The binder, a nanobody, covers a patch of helices and adjoining loops on a MerR family transcriptional regulator from Roseateles. The patch mixes hydrophobic side chains with polar groups and exposed backbone. All structures and binding changes here are computed, and none is confirmed by measurement.

Target: MSEAGLLIGELARRTGASVKALRLYESLGLIPAPRRRGSYRVYEPAHEEAVRFIRQAQAVGFRLQELQRLFFDHGPRPELGALLNAVRLKRQTLARERERLAHQDRLLLDCEAMLLSGRLEPLCEEFEREA

Starting binder: EVQLVESGGGLVQPGGSLRLSCAASGFDFDLRTFAWFRQAPGKEREFVAESKGTGRIKYGASVVGRFTMSRDDSKNTVYLQMNSLRAEDTAVYYCAARFNFIFGERQTYWGQGTLVTVSS

Backbone model:
Amino acid sequence: MSEAGLLIGELARRTGASVKALRLYESLGLIPAPRRRGSYRVYEPAHEEAVRFIRQAQAVGFRLQELQRLFFDHGPRPELGALLNAVRLKRQTLARERERLAHQDRLLLDCEAMLLSGRLEPLCEEFEREA
Amino acid sequence: EVQLVESGGGLVQPGGSLRLSCAASGFDFDLRTFAWFRQAPGKEREFVAESKGTGRIKYGASVVGRFTMSRDDSKNTVYLQMNSLRAEDTAVYYCAARFNFIFGERQTYWGQGTLVTVSS
């Protein structure tokens, strides 16, 4: 009574999650189904806390499947060690991706230099030979 | 509406084999922890096997080496292959699914059970 439940639109507004995302989180088993009062769904503070966590995790690159693996295997409140390990592994993944992107950017820099040197015709001839 | 429906129970001779199935519906099967438990008449429910969503499987000491748990994600079904059955394996076998909501309560859902009788 002292804290009224939230409708899906208000939960979405408070957490920054879309209504579609909230329904997805429920269908993936990351948050429980809301209670019903008559014809509408009512969300509780625990839903809001979980959704905020999911949004924060996604903002730093966690996929929903990674969150499923973490919580389904380790419980609703994983120990700090499990959480720290998940963060460390994500940082390692991001470091590898950063290196890959830097390599791609270097290749594009070379391509840019070639185009600026007026080699457009060789690029067109190369494309036509392969077509 | 979470549903777990066991099947494949029946009468089997000692030393025989039986395969139990547990069809799951009403929830996303992927990455879920499933378990098998059994309860013999007059005894407490006993852990048999557990399959975590990441594929790790644990067995109870009384069945290790004889029982094999597996899962088929395409059919939303978990299995218990029971070999070298003994009279003491006679029990009602239950399938269970574990739900761990983020920052929530752990919940366990149970099937109705299927009877396995090992008798000559």
């Amino acid at each position: 009574m002292s804290e009224a439940g939230l409708l899906i639109g208000e939960l979405a507004r408070r957490t920054g999650a879309s209504v579609k995302a909230l329904r997805l989180y429920e269908s993936l088993g990351l948050i429980p189904a809301p209670r019903r009062r008559g014809s509408y769904r009512v969300y509780e503070p625990a839903h809001e806390e979980a959704v905020r966590f999911i949004r924060q995790a996604q903002a730093v690159g966690f996929r929903l499947q990674e969150l499923q693996r973490l919580f389904f295997d380790h419980g609703p409140r994983p120990e700090l060690g499990a959480l720290l390990n998940a963060v460390r592994l994500k940082r390692q993944t991001l470091a590898r991706e950063r290196e890959r992107l830097a390599h791609q950017d270097r290749l594009l820099l070379d391509c840019e230099a070639m185009l600026l040197s007026g080699r457009l015709e060789p690029l067109c001839e190369e494309f036509e030979r392969e077509a | 509406e979470v549903q777990l429906v066991e099947s494949g129970g029946g009468l089997v001779q000692p030393g025989g084999s039986l395969r139990l199935s547990c069809a799951a519906s009403g929830f996303d099967f992927d990455l879920r922890t499933f378990a098998w438990f059994r309860q013999a008449p007059g005894k407490e429910r006993e852990f048999v096997a557990e399959s975590k969503g990441t594929g790790r499987i644990k067995y109870g000491a009384s069945v290790v080496g004889r029982f094999t748990m597996s899962r088929d994600d395409s059919k939303n079904t978990v299995y218990l292959q029971m070999n070298s059955l003994r009279a003491e394996d006679t029990a009602v076998y239950y399938c269970a699914a574990r739900f761990n909501f983020i920052f929530g309560e752990r919940q366990t859902y149970w099937g109705q059970g299927t009877l396995v009788t090992v008798s000559s």

Numbering runs sequentially along each chain, not by an antibody scheme. Each step makes changes to the best binder so far, called the parent sequence.

How does L31F/F103V rate for affinity: positive, negative or null? Strongly negative, by prediction. The binder's Leu31 in CDR1 rests against target Gln68, Arg69 and Phe72, while its Phe103 in CDR3 meets target Glu49, Phe53 and Phe71. Valine probably cannot fill the ring's space, but the variant has no reliable pose to check.

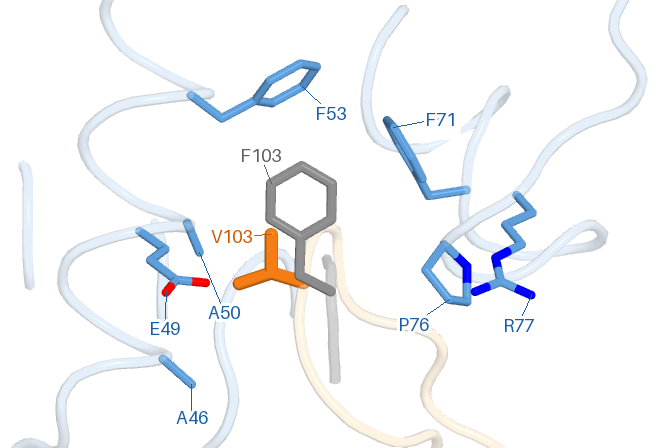
F103V among target Glu49, Phe53 and Phe71, with the old side chain gray, the new one orange and the target's residues blue. These views use one predicted model apiece and draw its polar contacts as dashes; the text counts only contacts that most of the models share.

Does I102F/F103D make a better binder? No, a far worse one is predicted. The binder's Ile102 nestles among target Leu30, Ala50, Phe53, Ile54 and Phe71. A ring may crowd this hydrophobic pocket, while aspartate at 103 would bring negative charge near target Glu49.

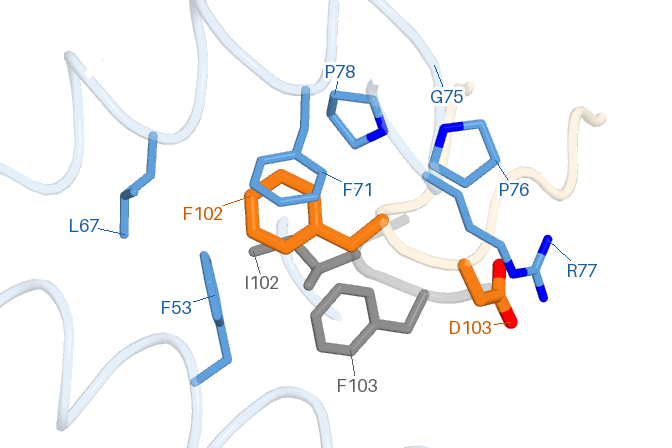
I102F/F103D overlaid on the parent's pose, with target Phe53, Phe71 and Pro76.

Would K52P/N100I leave the binder holding the target any differently? Yes, much more weakly in the model. The binder's Lys52 in CDR2 hydrogen-bonds to the backbone of target Asp73, and its Asn100 in CDR3 to that of target Phe71 and Phe72. Neither replacement side chain can make such bonds.

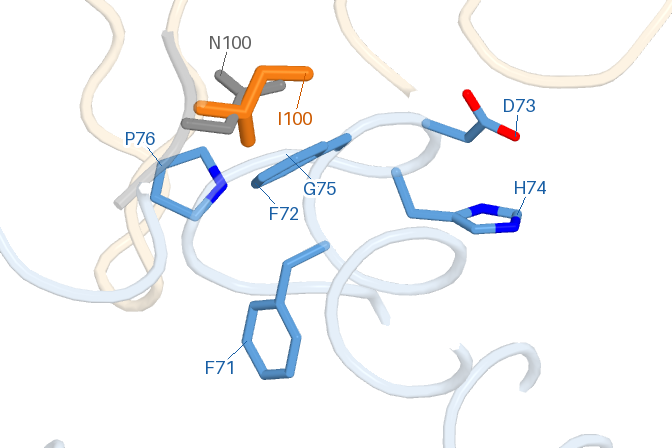
N100I overlaid on the parent's pose, with target Phe71, Phe72 and Gly75.

True or false: N100Y/F101S would boost affinity? False; predicted affinity falls sharply. Tyrosine is probably too long to reproduce the binder's Asn100 bonds. Serine also removes the binder's Phe101 ring, which covers target Gly29, Ile31 and Pro32.

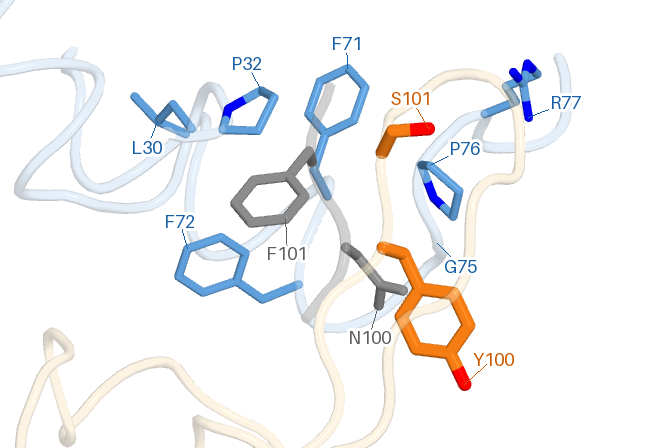
N100Y/F101S overlaid on the parent's pose, with target Pro32, Phe71 and Phe72.

Is R32T/T54N an improvement or a regression in binding? A large predicted regression. The binder's Arg32 lies against target Phe72, and its Thr54 hydrogen-bonds to target Asp73. Threonine lacks arginine's reach, and asparagine may present its polar group at a different angle.

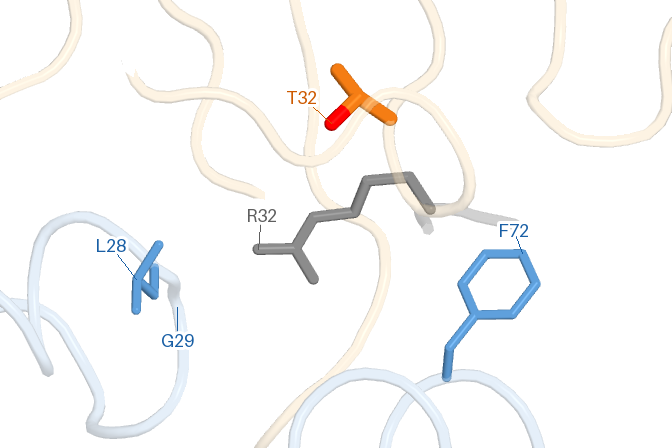
R32T near target Leu28, Gly29 and Phe72.

Is D28H/I102F positive, negative or null for affinity? Very negative, most likely. The binder's Asp28 only grazes target Ser27, Leu28 and Gln68. That makes the ring in the pocket the likelier culprit, although the pairing leaves this open.

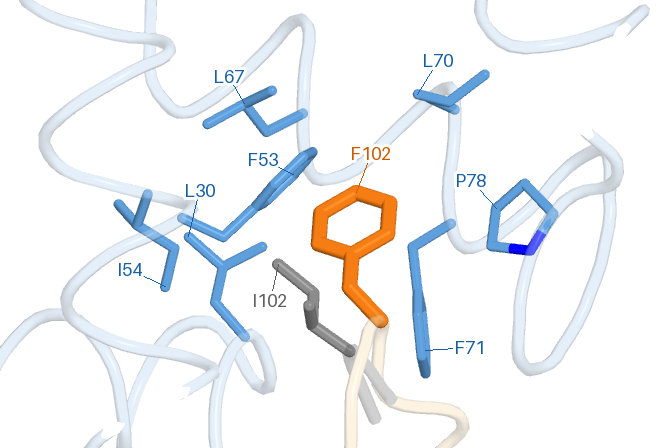
I102F among target Leu30, Phe53, Ile54 and Phe71.

Does G53I/I102R improve the binder? No, it is computed to be much worse. Arginine would push a charge into the hydrophobic pocket. Isoleucine may also disturb the backbone hydrogen bond from the binder's Gly53 to target Asp73.

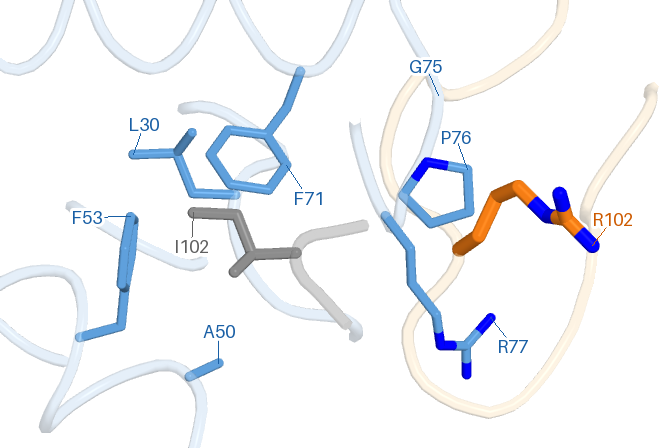
I102R overlaid on the parent's pose, with target Leu30, Phe53 and Phe71.

Would L31Y/I102V bind any differently from the parent sequence? Yes, far more strongly by prediction, and it becomes the parent sequence. The binder's Tyr31 keeps leucine's contacts and extends to target Gln65, adding packing and a hydrogen bond. Its smaller Val102 loses touch with target Phe53 but keeps the other pocket contacts and the backbone bond to target Leu30.

Neighbors shift too. The binder's Asp28 gains a backbone bond to target Ser27, its Arg32 leaves target Phe72 to bond with the backbone of target Leu28, and its Lys52 lets go of target Asp73. The gain may reflect this wider resettling, and neither change can take sole credit.

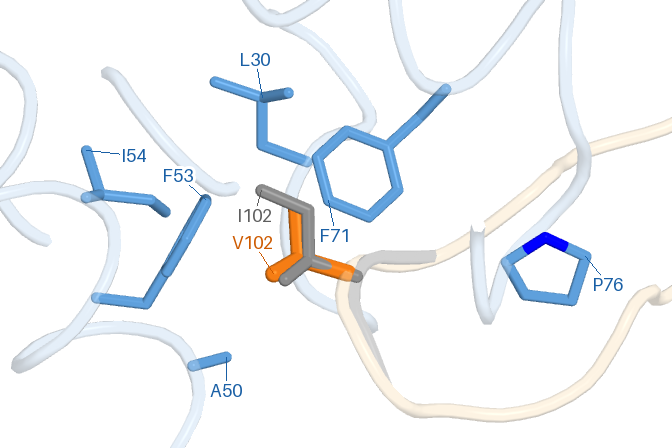
I102V among target Leu30, Ala50, Ile54 and Phe71.

True or false: F99L/E105M would raise affinity? False; modelled affinity drops steeply. The binder's Phe99 lies on target Gly29, where a flat ring may fit better than branched leucine. Its Glu105 only brushes target Pro76, so contacts say little about that change.

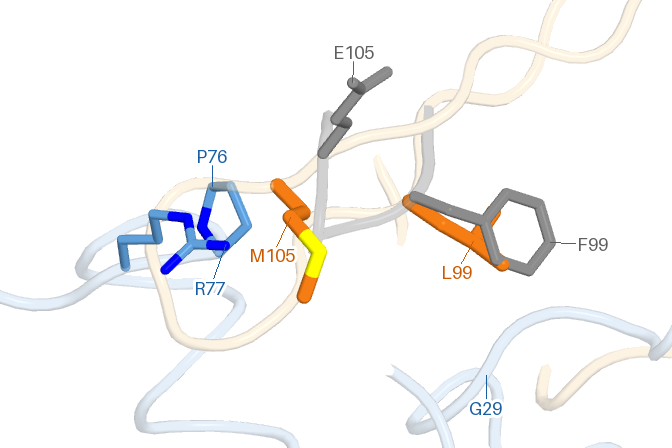
F99L/E105M overlaid on the parent's pose, with target Gly29, Pro76 and Arg77.

For binding, is F27L/G104A a step forward or back? A long way back, by prediction. The binder's Gly104 hydrogen-bonds through its backbone to target Arg77, and may need a conformation that alanine resists. Its Phe27 hardly reaches target Ser27, though the ring could support CDR1 from within.

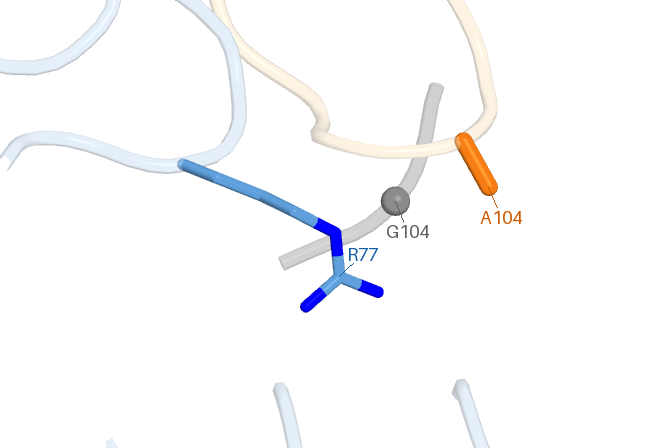
G104A overlaid on the parent's pose, beside target Arg77.

How does D28T/G53M rate for affinity? Positive, most likely, and both changes join the parent sequence. The binder's Gly53 by now only skims target Phe72, whereas Met53 packs against that ring. Its Thr28 keeps the backbone bond to target Ser27 but gives up aspartate's contact with target Leu28 and hydrogen bond to target Gln68. The new hydrophobic contact may outweigh those losses, though neither change is tested alone.

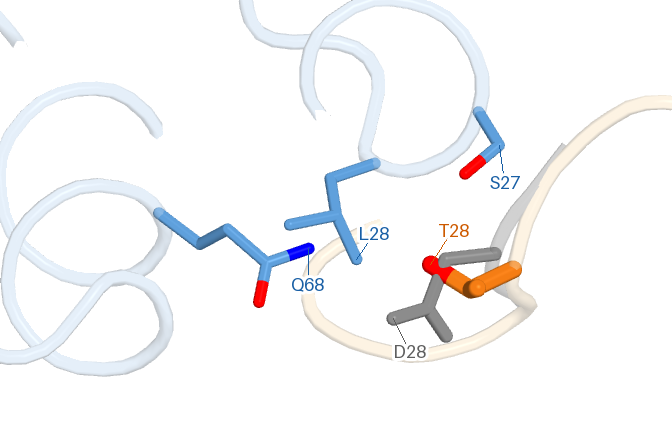
D28T near target Ser27, Leu28 and Gln68.

Does M53W/N100I make a better binder? No, a much poorer one is expected. Rigid tryptophan may not settle against target Phe72 as flexible methionine does. Isoleucine again removes the binder's Asn100 amide, which now bonds to the backbone of target Phe71.

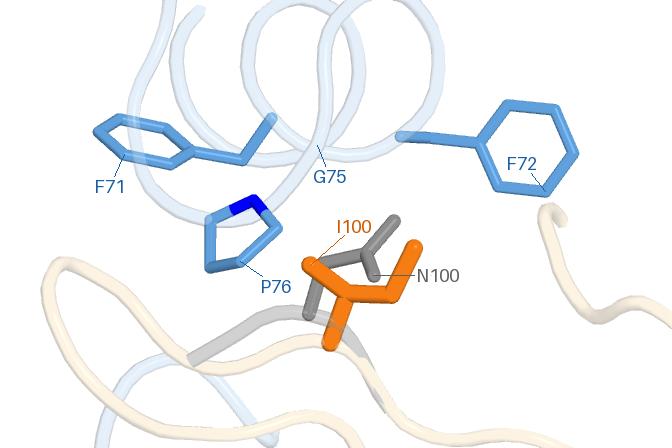
N100I near target Phe71, Gly75 and Pro76.

Would G26F/R32M alter binding? Yes, it is predicted to weaken greatly. Methionine cannot replace the hydrogen bond from the binder's Arg32 to the backbone of target Leu28. The binder's Gly26 scarcely meets target Ser27, but a bulky residue there might reshape CDR1.

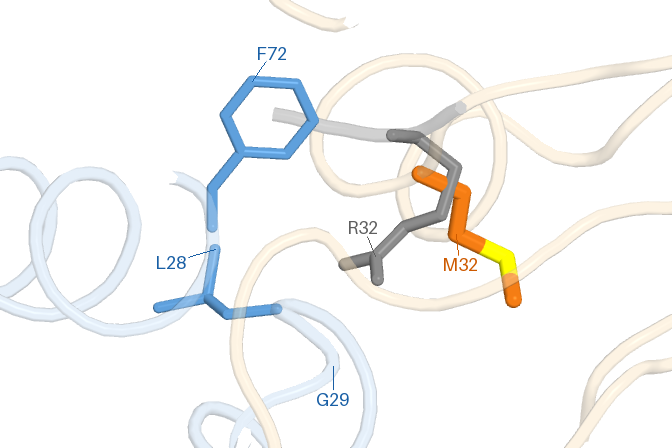
R32M overlaid on the parent's pose, with target Leu28, Gly29 and Phe72.

True or false: Y31N/M53L would boost affinity? False; computed affinity falls a long way. Asparagine is probably too small to span target Gln65, Gln68, Arg69 and Phe72 as the binder's Tyr31 does. Leucine at 53 stays hydrophobic but has less reach toward target Phe72.

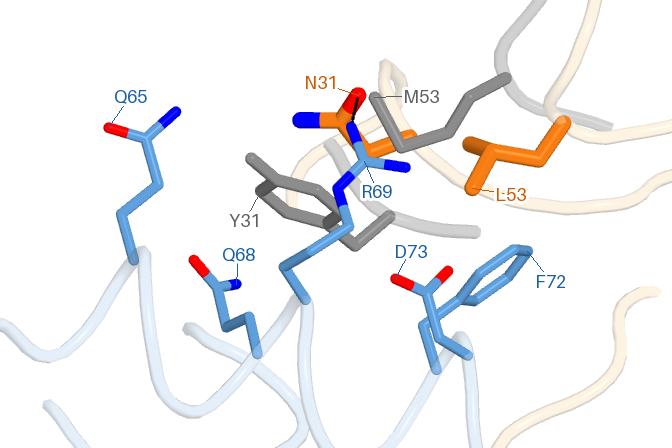
Y31N/M53L with target Gln65, Gln68, Arg69 and Phe72.

Is D30N/V102Y an improvement or a regression in binding? A severe regression in the model. The binder's Asp30 makes only glancing contact with target Gln68. Its Val102, now touching target Phe53 again, sits in a pocket that tyrosine probably overfills, consistent with the phenylalanine variants.

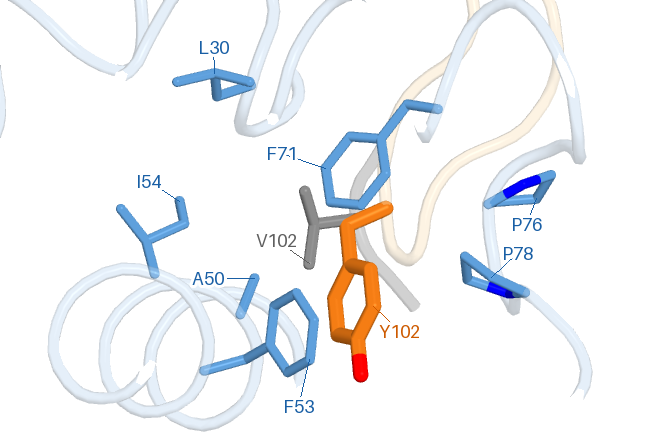
V102Y among target Leu30, Phe53, Ile54 and Phe71.

Is T28Y/E105L positive, negative or null for affinity? Strongly negative, most likely. The binder's Thr28 bonds to target Ser27 through backbone alone, and its Glu105 is marginal to target Pro76. These contacts do not explain the loss.

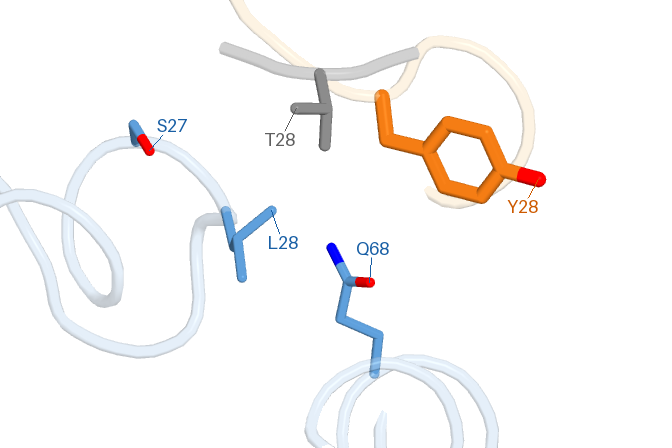
T28Y near target Ser27, Leu28 and Gln68.

The best design overall carries D28T/L31Y/G53M/I102V. It is predicted to bind far better than the start, with moderate confidence in its interface.

Final binder: EVQLVESGGGLVQPGGSLRLSCAASGFTFDYRTFAWFRQAPGKEREFVAESKMTGRIKYGASVVGRFTMSRDDSKNTVYLQMNSLRAEDTAVYYCAARFNFVFGERQTYWGQGTLVTVSS

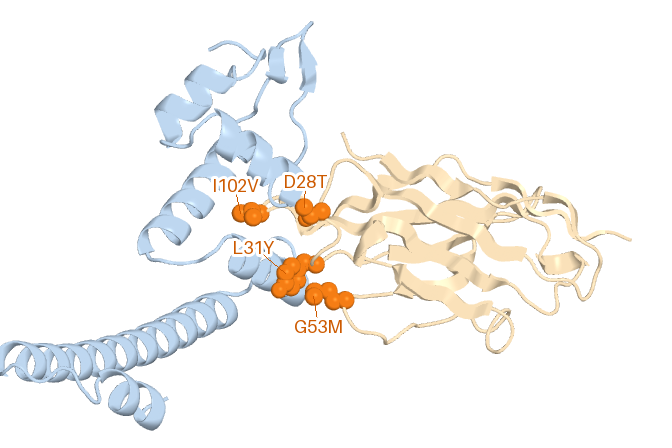
The final complex, with the target pale blue, the binder pale orange and the changed side chains as orange spheres.

What does this target want from a binder? The predictions favor a compact aliphatic side chain at binder position 102, in the pocket around target Leu30, Phe53 and Phe71, flanked by phenylalanines at binder positions 99, 101 and 103. They also favor the binder's Asn100 for bonding to the backbone of target Phe71, and its Gly104 beside target Arg77. Outside CDR3, they favor the binder's Tyr31 along the target helix bearing Gln65 and Gln68, its flexible Met53 against target Phe72, and its Arg32 and Thr28 bonding to the target backbone at Leu28 and Ser27.

In the binder, the predictions argue against rings or charge at 102, replacing the CDR3 phenylalanines with smaller residues, and removing the hydrogen-bonding side chains at 32 and 100. Every step pairs its changes, and none of the weaker variants yields a reliable pose, so these preferences at single positions remain inferences.